Nanobody substitutions against a Cutibacterium YdhG-like domain-containing protein

The target is a YdhG-like domain-containing protein from Cutibacterium.

Target sequence: MTLDRTIAHATPLDNADLIDAWLAAIPVDANRQRVSDLLNETLRTHPNLVLVWKWNMPMLTDHGSFIASWSASAKHLALAFEAATLDAFTERIIDEGYTRSKKMWQVRWDQPVPWPLIDDMLGHAIEVKKDCTTFWAR

Starting nanobody, numbered sequentially along the chain: QVQLQESGGGLVQAGGSLRLSCTTSGFTFSNLAGSWFRQAPGEEREFVGRIGRLIYLTRYADSVKGRFTISRDNAKNTFYLQMNSLKTEDTAVYYCAAREVGSRYDYWGQGTQVTVSS

Computed backbone of the complex, before any changes:
Amino acid sequence: MTLDRTIAHATPLDNADLIDAWLAAIPVDANRQRVSDLLNETLRTHPNLVLVWKWNMPMLTDHGSFIASWSASAKHLALAFEAATLDAFTERIIDEGYTRSKKMWQVRWDQPVPWPLIDDMLGHAIEVKKDCTTFWAR
Amino acid sequence: QVQLQESGGGLVQAGGSLRLSCTTSGFTFSNLAGSWFRQAPGEEREFVGRIGRLIYLTRYADSVKGRFTISRDNAKNTFYLQMNSLKTEDTAVYYCAAREVGSRYDYWGQGTQVTVSS
């Protein structure tokens, strides 16, 4: 009962392999699980989004155009959107107890992940960019 | 000691369905990506699909997309291949392969025969 070990098939390491490695590098198990759960819920709820590997991180795209990206630091989950979407939701972000910076907003690891707000922002960004043909909005 | 064991193969009529299982042991299963391959007699082994931690990023070969579904049950350390709308050209030995995150090696099961009759 000897297991055969081979080098992975020659398909390029696809985005899923790189993204799995990126998730595994998040050092705190609970934080890693929160990011993984958020990515899975995002892809489940918005099945036309494609998660691509760009600039050493996963990015959510629609028709090749940037929608959002999630990242983790020691203190928080960072939720990047383009400025138009952040501006449209700034009052709600602040009212629900979160903070915004120039290109993202933040959920500390001791705060709940506000999926309904995230979902509404995703829906907004998808709609606003539905006819966009470039990665970034102009 | 690590192991992969496929099961659930057999004879099925065209248009039918079959579910294959790949039970693993000796791994940290949450760190595995699982792949399915198949090989018909006289042909090269063909990629069928792959599932990782992000289950909604599961990938399929064009020949099976829409008919086959890969899933995982972390509580049972098992990958599944649900095969629907089977065709005679799906006849092959189906292999499970697993790769741990950060590894360049796949571990392979022994394979299970699927035979689709007309």

All structures and binding outcomes here are computational estimates, and none has been measured.

(1) The first mutant is A33->Y/L57->V. Binder A33, in CDR1, grazes target D20, while L57, in CDR2, rests against target L43 and L51. Computed binding goes down sharply, and the starting design remains the running best. No reliable pose emerges. Crowding by tyrosine or the shorter reach of valine could be responsible.

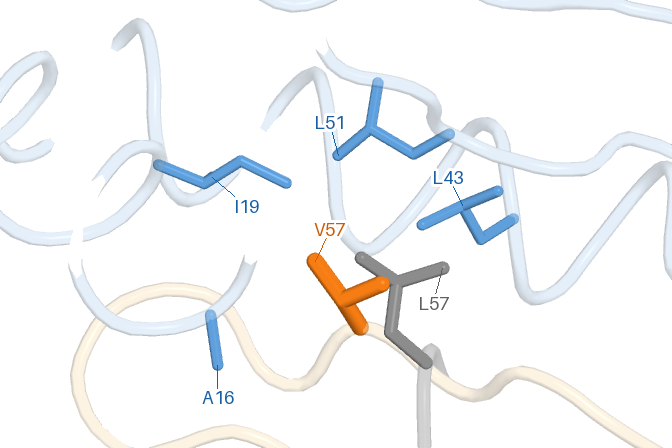
L57->V near target A16, I19, L43 and L51, with the old side chain in gray, the new one in orange and target residues in blue. Throughout, dashed lines are the polar contacts of just the one model drawn; the discussion ignores those that don't recur across predictions.

(2) R99->K changes a CDR3 arginine that forms a salt bridge with target D17. Predicted binding is reduced, and the mutant's placement is uncertain. Lysine keeps the positive charge, so arginine's length or its broader hydrogen-bonding group may matter.

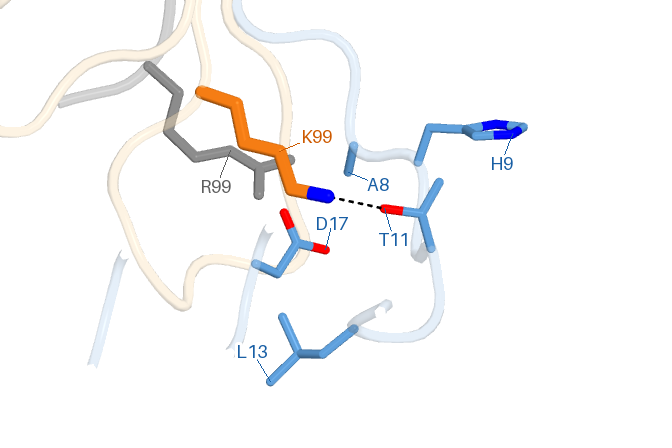
R99->K near target H9, T11, L13 and D17.

(3) Y56->F removes the hydroxyl from a CDR2 tyrosine lying against target N40, L43 and R44. The mutant underperforms in silico. Its contacts are unresolved, but the hydroxyl plausibly suits the polar target residues N40 and R44.

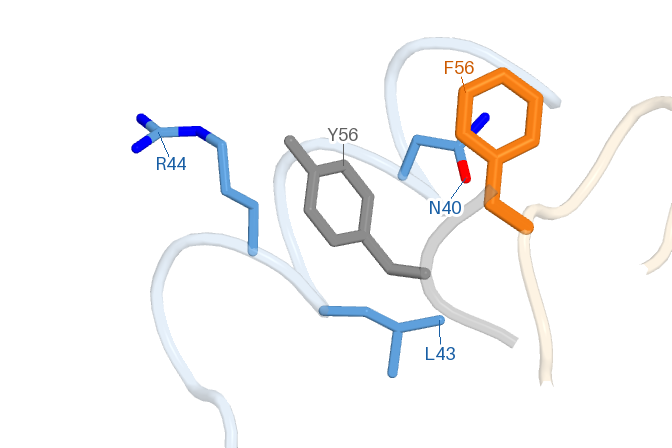
Y56->F near target N40, L43 and R44.

(4) R50->H/R53->Y replaces two CDR2 arginines. R50 forms a salt bridge with target D17. R53 makes backbone hydrogen bonds with target D20 and N40, touches L23 and S36, and lies near the target's like-charged R32. Computed binding goes down, with no dependable pose. Losing the salt bridge is a possible cause, although this pair does not separate the two effects.

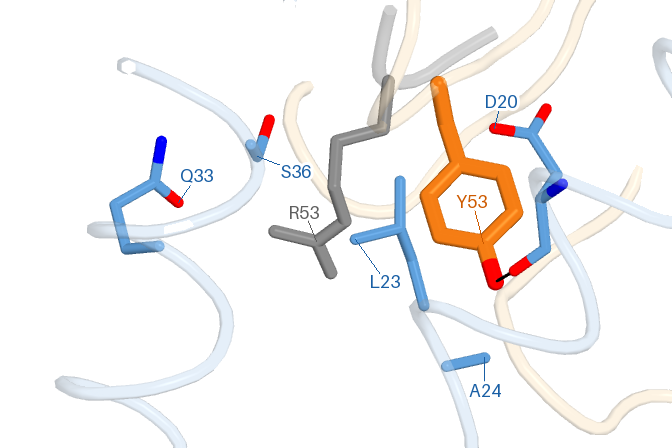
R53->Y near target D20, L23, A24 and S36.

(5) I55->N puts a polar side chain at a CDR2 position that makes a backbone hydrogen bond with target N40. Predicted binding is essentially unchanged, and the substitution is not kept. N55 preserves the bond, which may explain the tolerance. Binder R53, L54 and L57 gain packing with target D20, N40 and I19, respectively. Meanwhile, R53 loses its bond to target N40, L57 leaves target L43, and binder V101 leaves target A24.

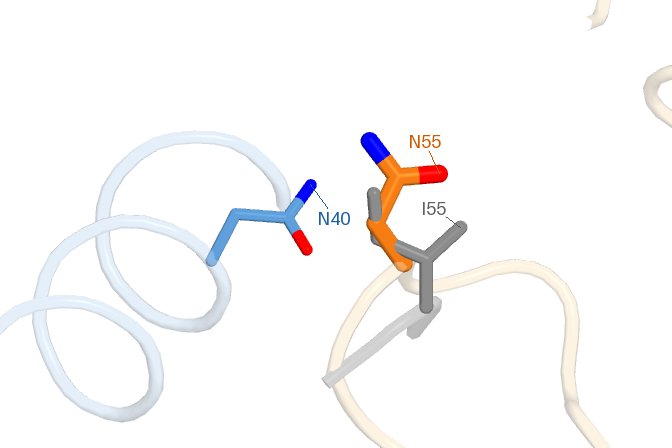
I55->N beside target N40.

(6) L54->S/D106->Y alters a CDR2 leucine seated against target L23 and L39, and a CDR3 aspartate that skims target residues R5 to H9. Predicted binding is reduced, and the complex cannot be modelled with confidence. Serine may be too small and polar for the leucine patch, though D106->Y could contribute.

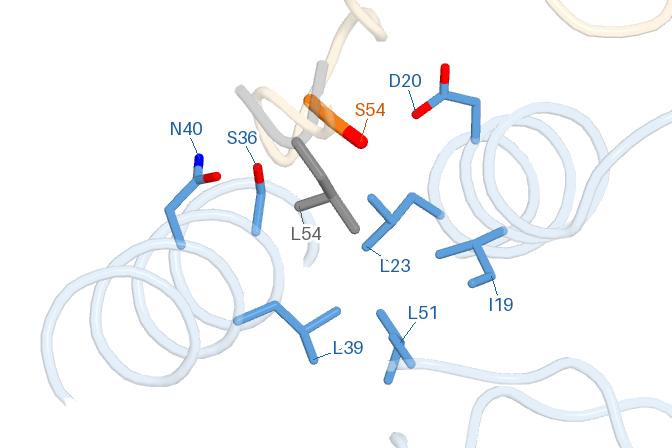
L54->S, laid onto the earlier design's pose, near target I19, L23, L39 and N40.

(7) L57->V/Y105->D shortens the binder leucine that meets target L43 and L51, and puts a charge at a CDR3 position brushing target T6 and I7. This mutant underperforms in silico and has no settled pose. Both mutants containing V57 lose ground, which hints at poorer hydrophobic packing, but neither tests valine alone.

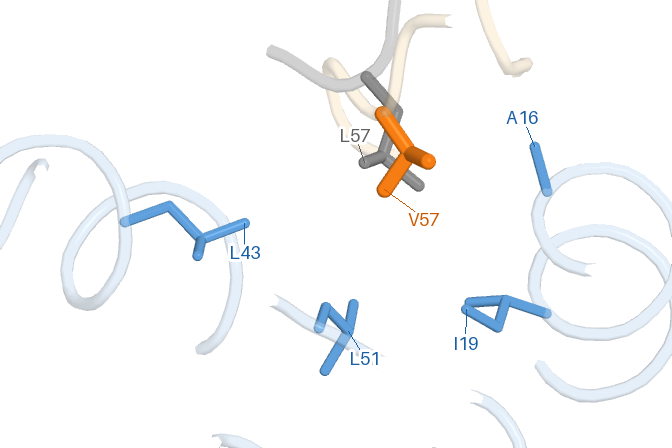
L57->V near target A16, I19, L43 and L51.

(8) L57->I/Y105->V places beta-branched residues at the same two positions, where L57 contacts target L43 and L51 and Y105 lightly touches target T6 and I7. Computed binding goes down. Without a trustworthy pose, the loss cannot be assigned to either substitution.

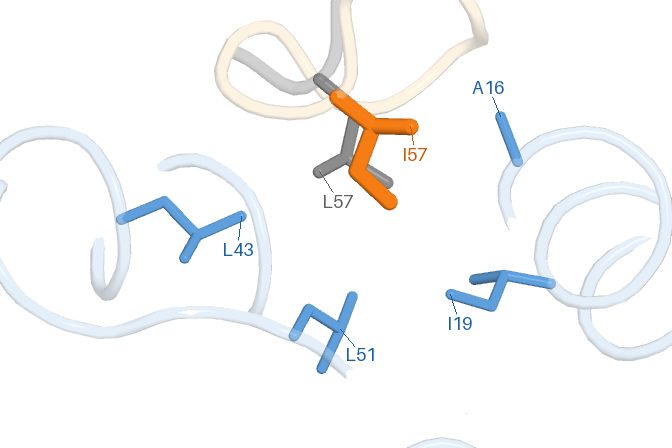
L57->I near target A16, I19, L43 and L51.

(9) R50->H alone replaces the CDR2 arginine paired with target D17. Predicted binding is reduced, and the new contacts are uncertain. Histidine is shorter and mostly uncharged, so it probably cannot sustain the salt bridge. This substitution could also account for the loss in mutant 4.

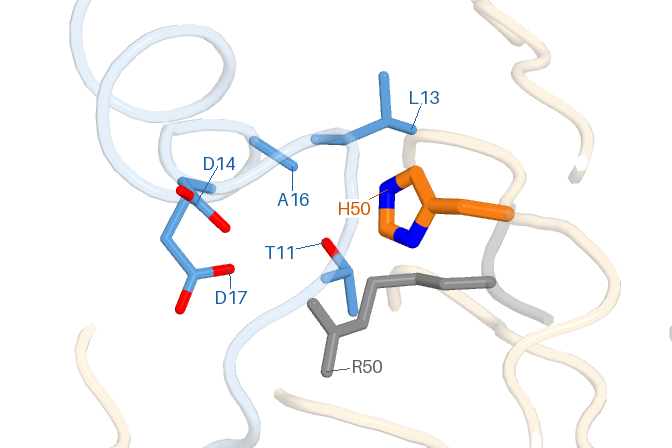
R50->H near target L13, D14, A16 and D17.

(10) L54->T puts a small polar residue in place of the binder leucine lying against target L23 and L39. Computed binding goes down steeply, leaving no credible pose. Together with the serine in mutant 6, this suggests that position 54 needs a sizeable hydrophobic side chain.

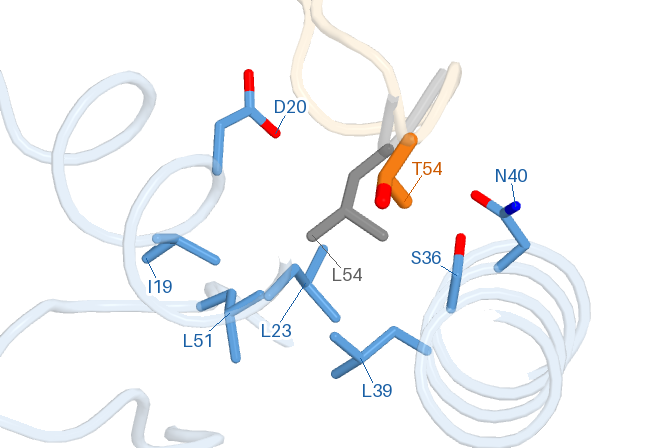
L54->T near target I19, L23, L39 and N40.

(11) Y105->H/Y107->W exchanges two CDR3 tyrosines at the edge of the interface. Y105 grazes target T6 and I7, and Y107 grazes target D4 and R5. Predicted binding is improved, and this mutant becomes the running best. Neither new residue holds a steady contact with the target, so the contacts do not explain the gain. An effect on loop shape is possible.

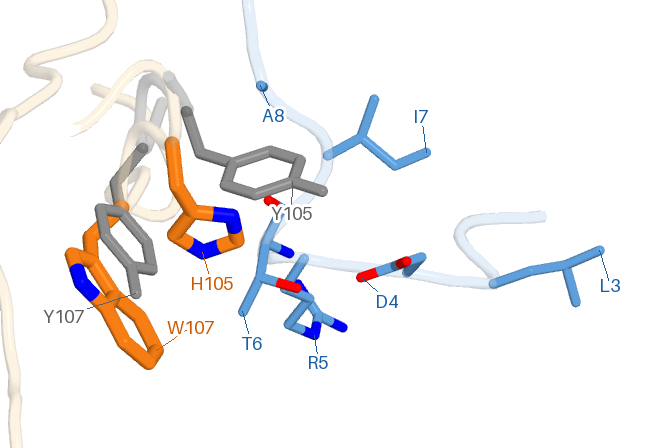
Y105->H/Y107->W near target D4, R5, T6 and I7.

(12) H105->Y restores tyrosine in place of a histidine with no persistent target contact, while keeping binder W107. The mutant greatly underperforms the running best in silico and cannot be placed reliably. H105 therefore appears important, perhaps indirectly, when W107 is present. Whether W107 adds anything remains open.

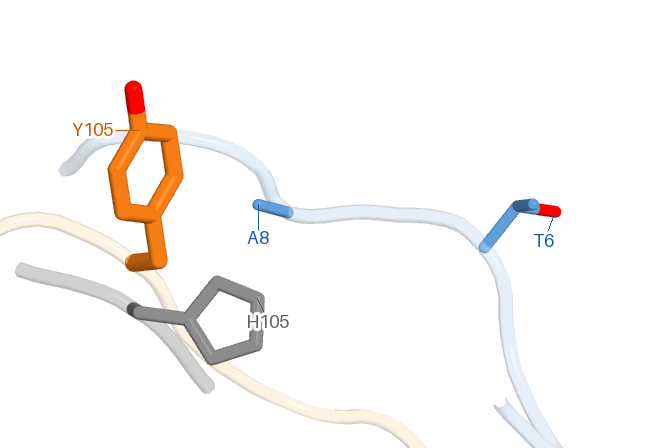
H105->Y near target T6 and A8.

(13) R99->Y replaces a CDR3 arginine that, in the running best, only skims target H9, A10 and T11. Predicted binding is strongly reduced, with no clear pose. Such light contacts do not explain so large a loss. Since lysine also fares worse, arginine may support the loop or complement the target's nearby acidic residues in a way that charge alone cannot.

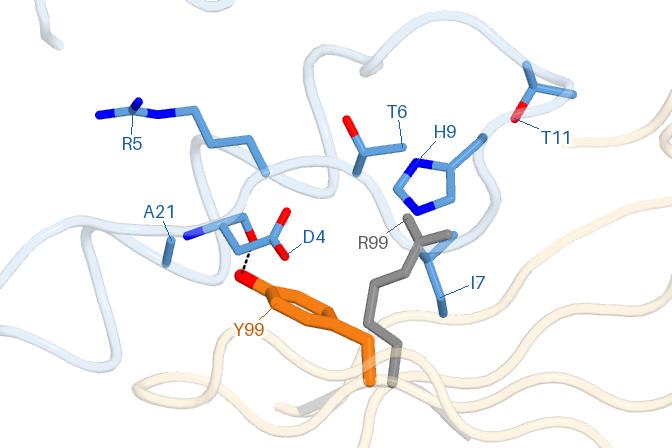
R99->Y near target I7, H9, T11 and A21.

(14) Y56->D swaps the CDR2 ring resting on target N40, L43 and R44 for a short acidic side chain. Computed binding goes down markedly, and the new contacts cannot be established. With the phenylalanine result, this suggests that both the ring and its hydroxyl are useful.

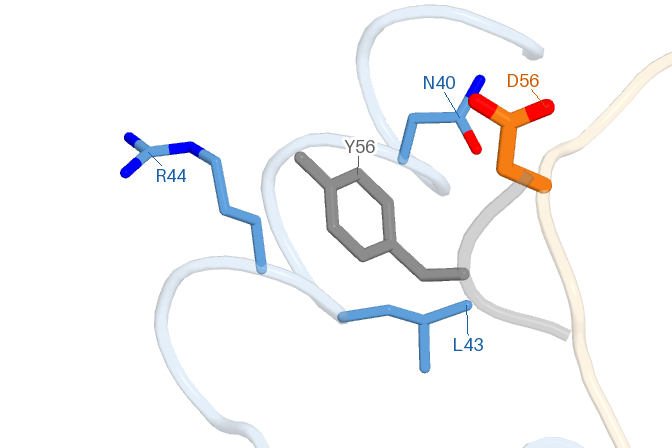
Y56->D near target N40, L43 and R44.

(15) R53->A trims a CDR2 arginine that touches target L23, S36 and the like-charged R32, and makes a backbone hydrogen bond with target N40. The mutant outperforms in silico and becomes the running best, with H105 and W107 retained. A53 makes a backbone hydrogen bond with target D20. Binder L54 gains a backbone bond to D20 and packing with target A24, and framework F37 meets target T11. Binder L54, I55 and Y56 lose their respective links to target L39, N40 and R44. Removing bulk and charge repulsion probably lets CDR2 settle differently against the target helices.

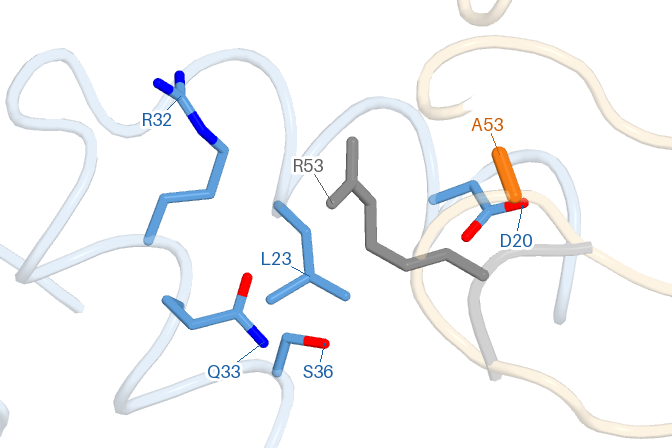
R53->A near target D20, L23, R32 and S36.

(16) I55->H/D106->M changes both CDR2 and CDR3. I55 now nestles among target A16, L39, L43 and L51 and makes a backbone hydrogen bond with D20, while binder D106 hydrogen-bonds to the backbone of target T11. Predicted binding is greatly reduced. H55 keeps the D20 bond, bonds to the backbone of target A16 and touches A16, I19 and D20, but no longer meets the target leucines. M106 only brushes target I7. Binder L54 gains packing with target D20, whereas binder F37 and L57 leave target T11 and A16, and binder R59 loses its salt bridge with target D17. Histidine probably suits the hydrophobic patch poorly, although either substitution could drive the loss.

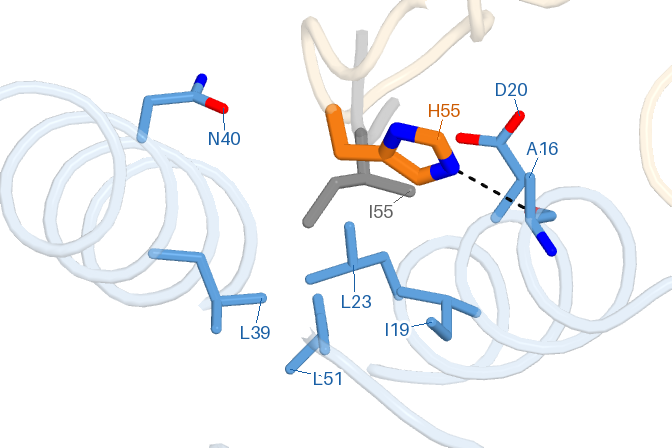
I55->H near target A16, I19, D20, L39 and L51.

(17) L57->I changes the branching of a CDR2 leucine that now rests only on target A16. Computed binding goes up, and the substitution is kept. I57 contacts target L43 and L51 as well as A16, although binder R99 and D106 lose their hydrogen bonds with target T11. Fuller hydrophobic packing is the likely benefit. The loss in mutant 8 may thus reflect Y105->V or the earlier arrangement of CDR2.

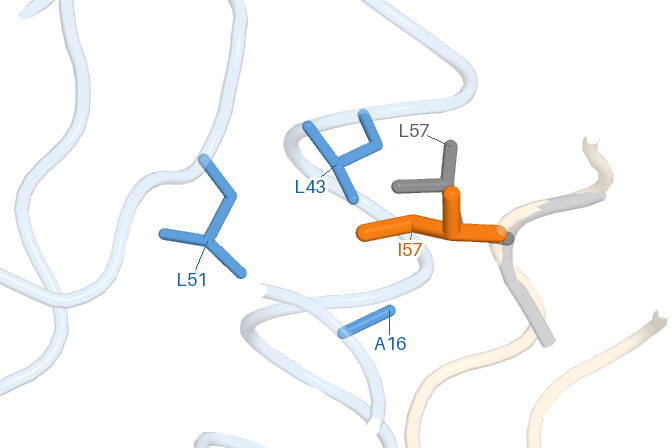
L57->I near target A16, L43 and L51.

The best design overall is mutant 17, which carries R53->A/L57->I/Y105->H/Y107->W. Its predicted binding is greatly improved over the start, and its interface is modelled with moderate confidence.

Final sequence: QVQLQESGGGLVQAGGSLRLSCTTSGFTFSNLAGSWFRQAPGEEREFVGRIGALIYITRYADSVKGRFTISRDNAKNTFYLQMNSLKTEDTAVYYCAAREVGSRHDWWGQGTQVTVSS

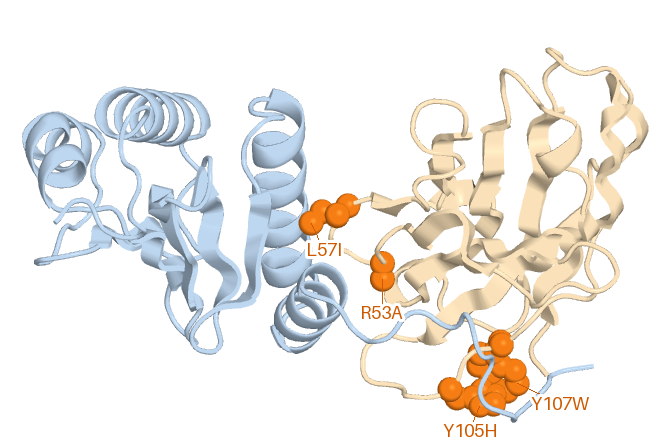
The final complex, with the target in pale blue, the binder in pale orange and side chains that differ from the start as orange spheres.

The predictions favor a binder whose CDR2 lays hydrophobic side chains against the target helices and the neighboring strand. Binder L54 covers target L23, A24 and R32, while I55 and I57 share the patch around target A16, L43 and L51. A small residue at binder position 53 and tyrosine at 56 suit this arrangement, which is held by backbone hydrogen bonds with target D20, S36 and N40. Alongside it, binder R50 and R59 supply positive charge for target D17, and R59 also pairs with target D14. Binder V101 rests on target D20, A21 and A24, and framework F37, F47 and W108 meet the target loop at H9, T11 and I7.

The predictions also favor arginine at binder position 99 and histidine at 105, for reasons the final contacts do not reveal. They disfavor arginine at 53 beside target R32, a small polar residue at 54, histidine at 50, and loss of the ring or hydroxyl at 56. Less certainly, they argue against a polar residue at 55 once that side chain occupies the hydrophobic patch.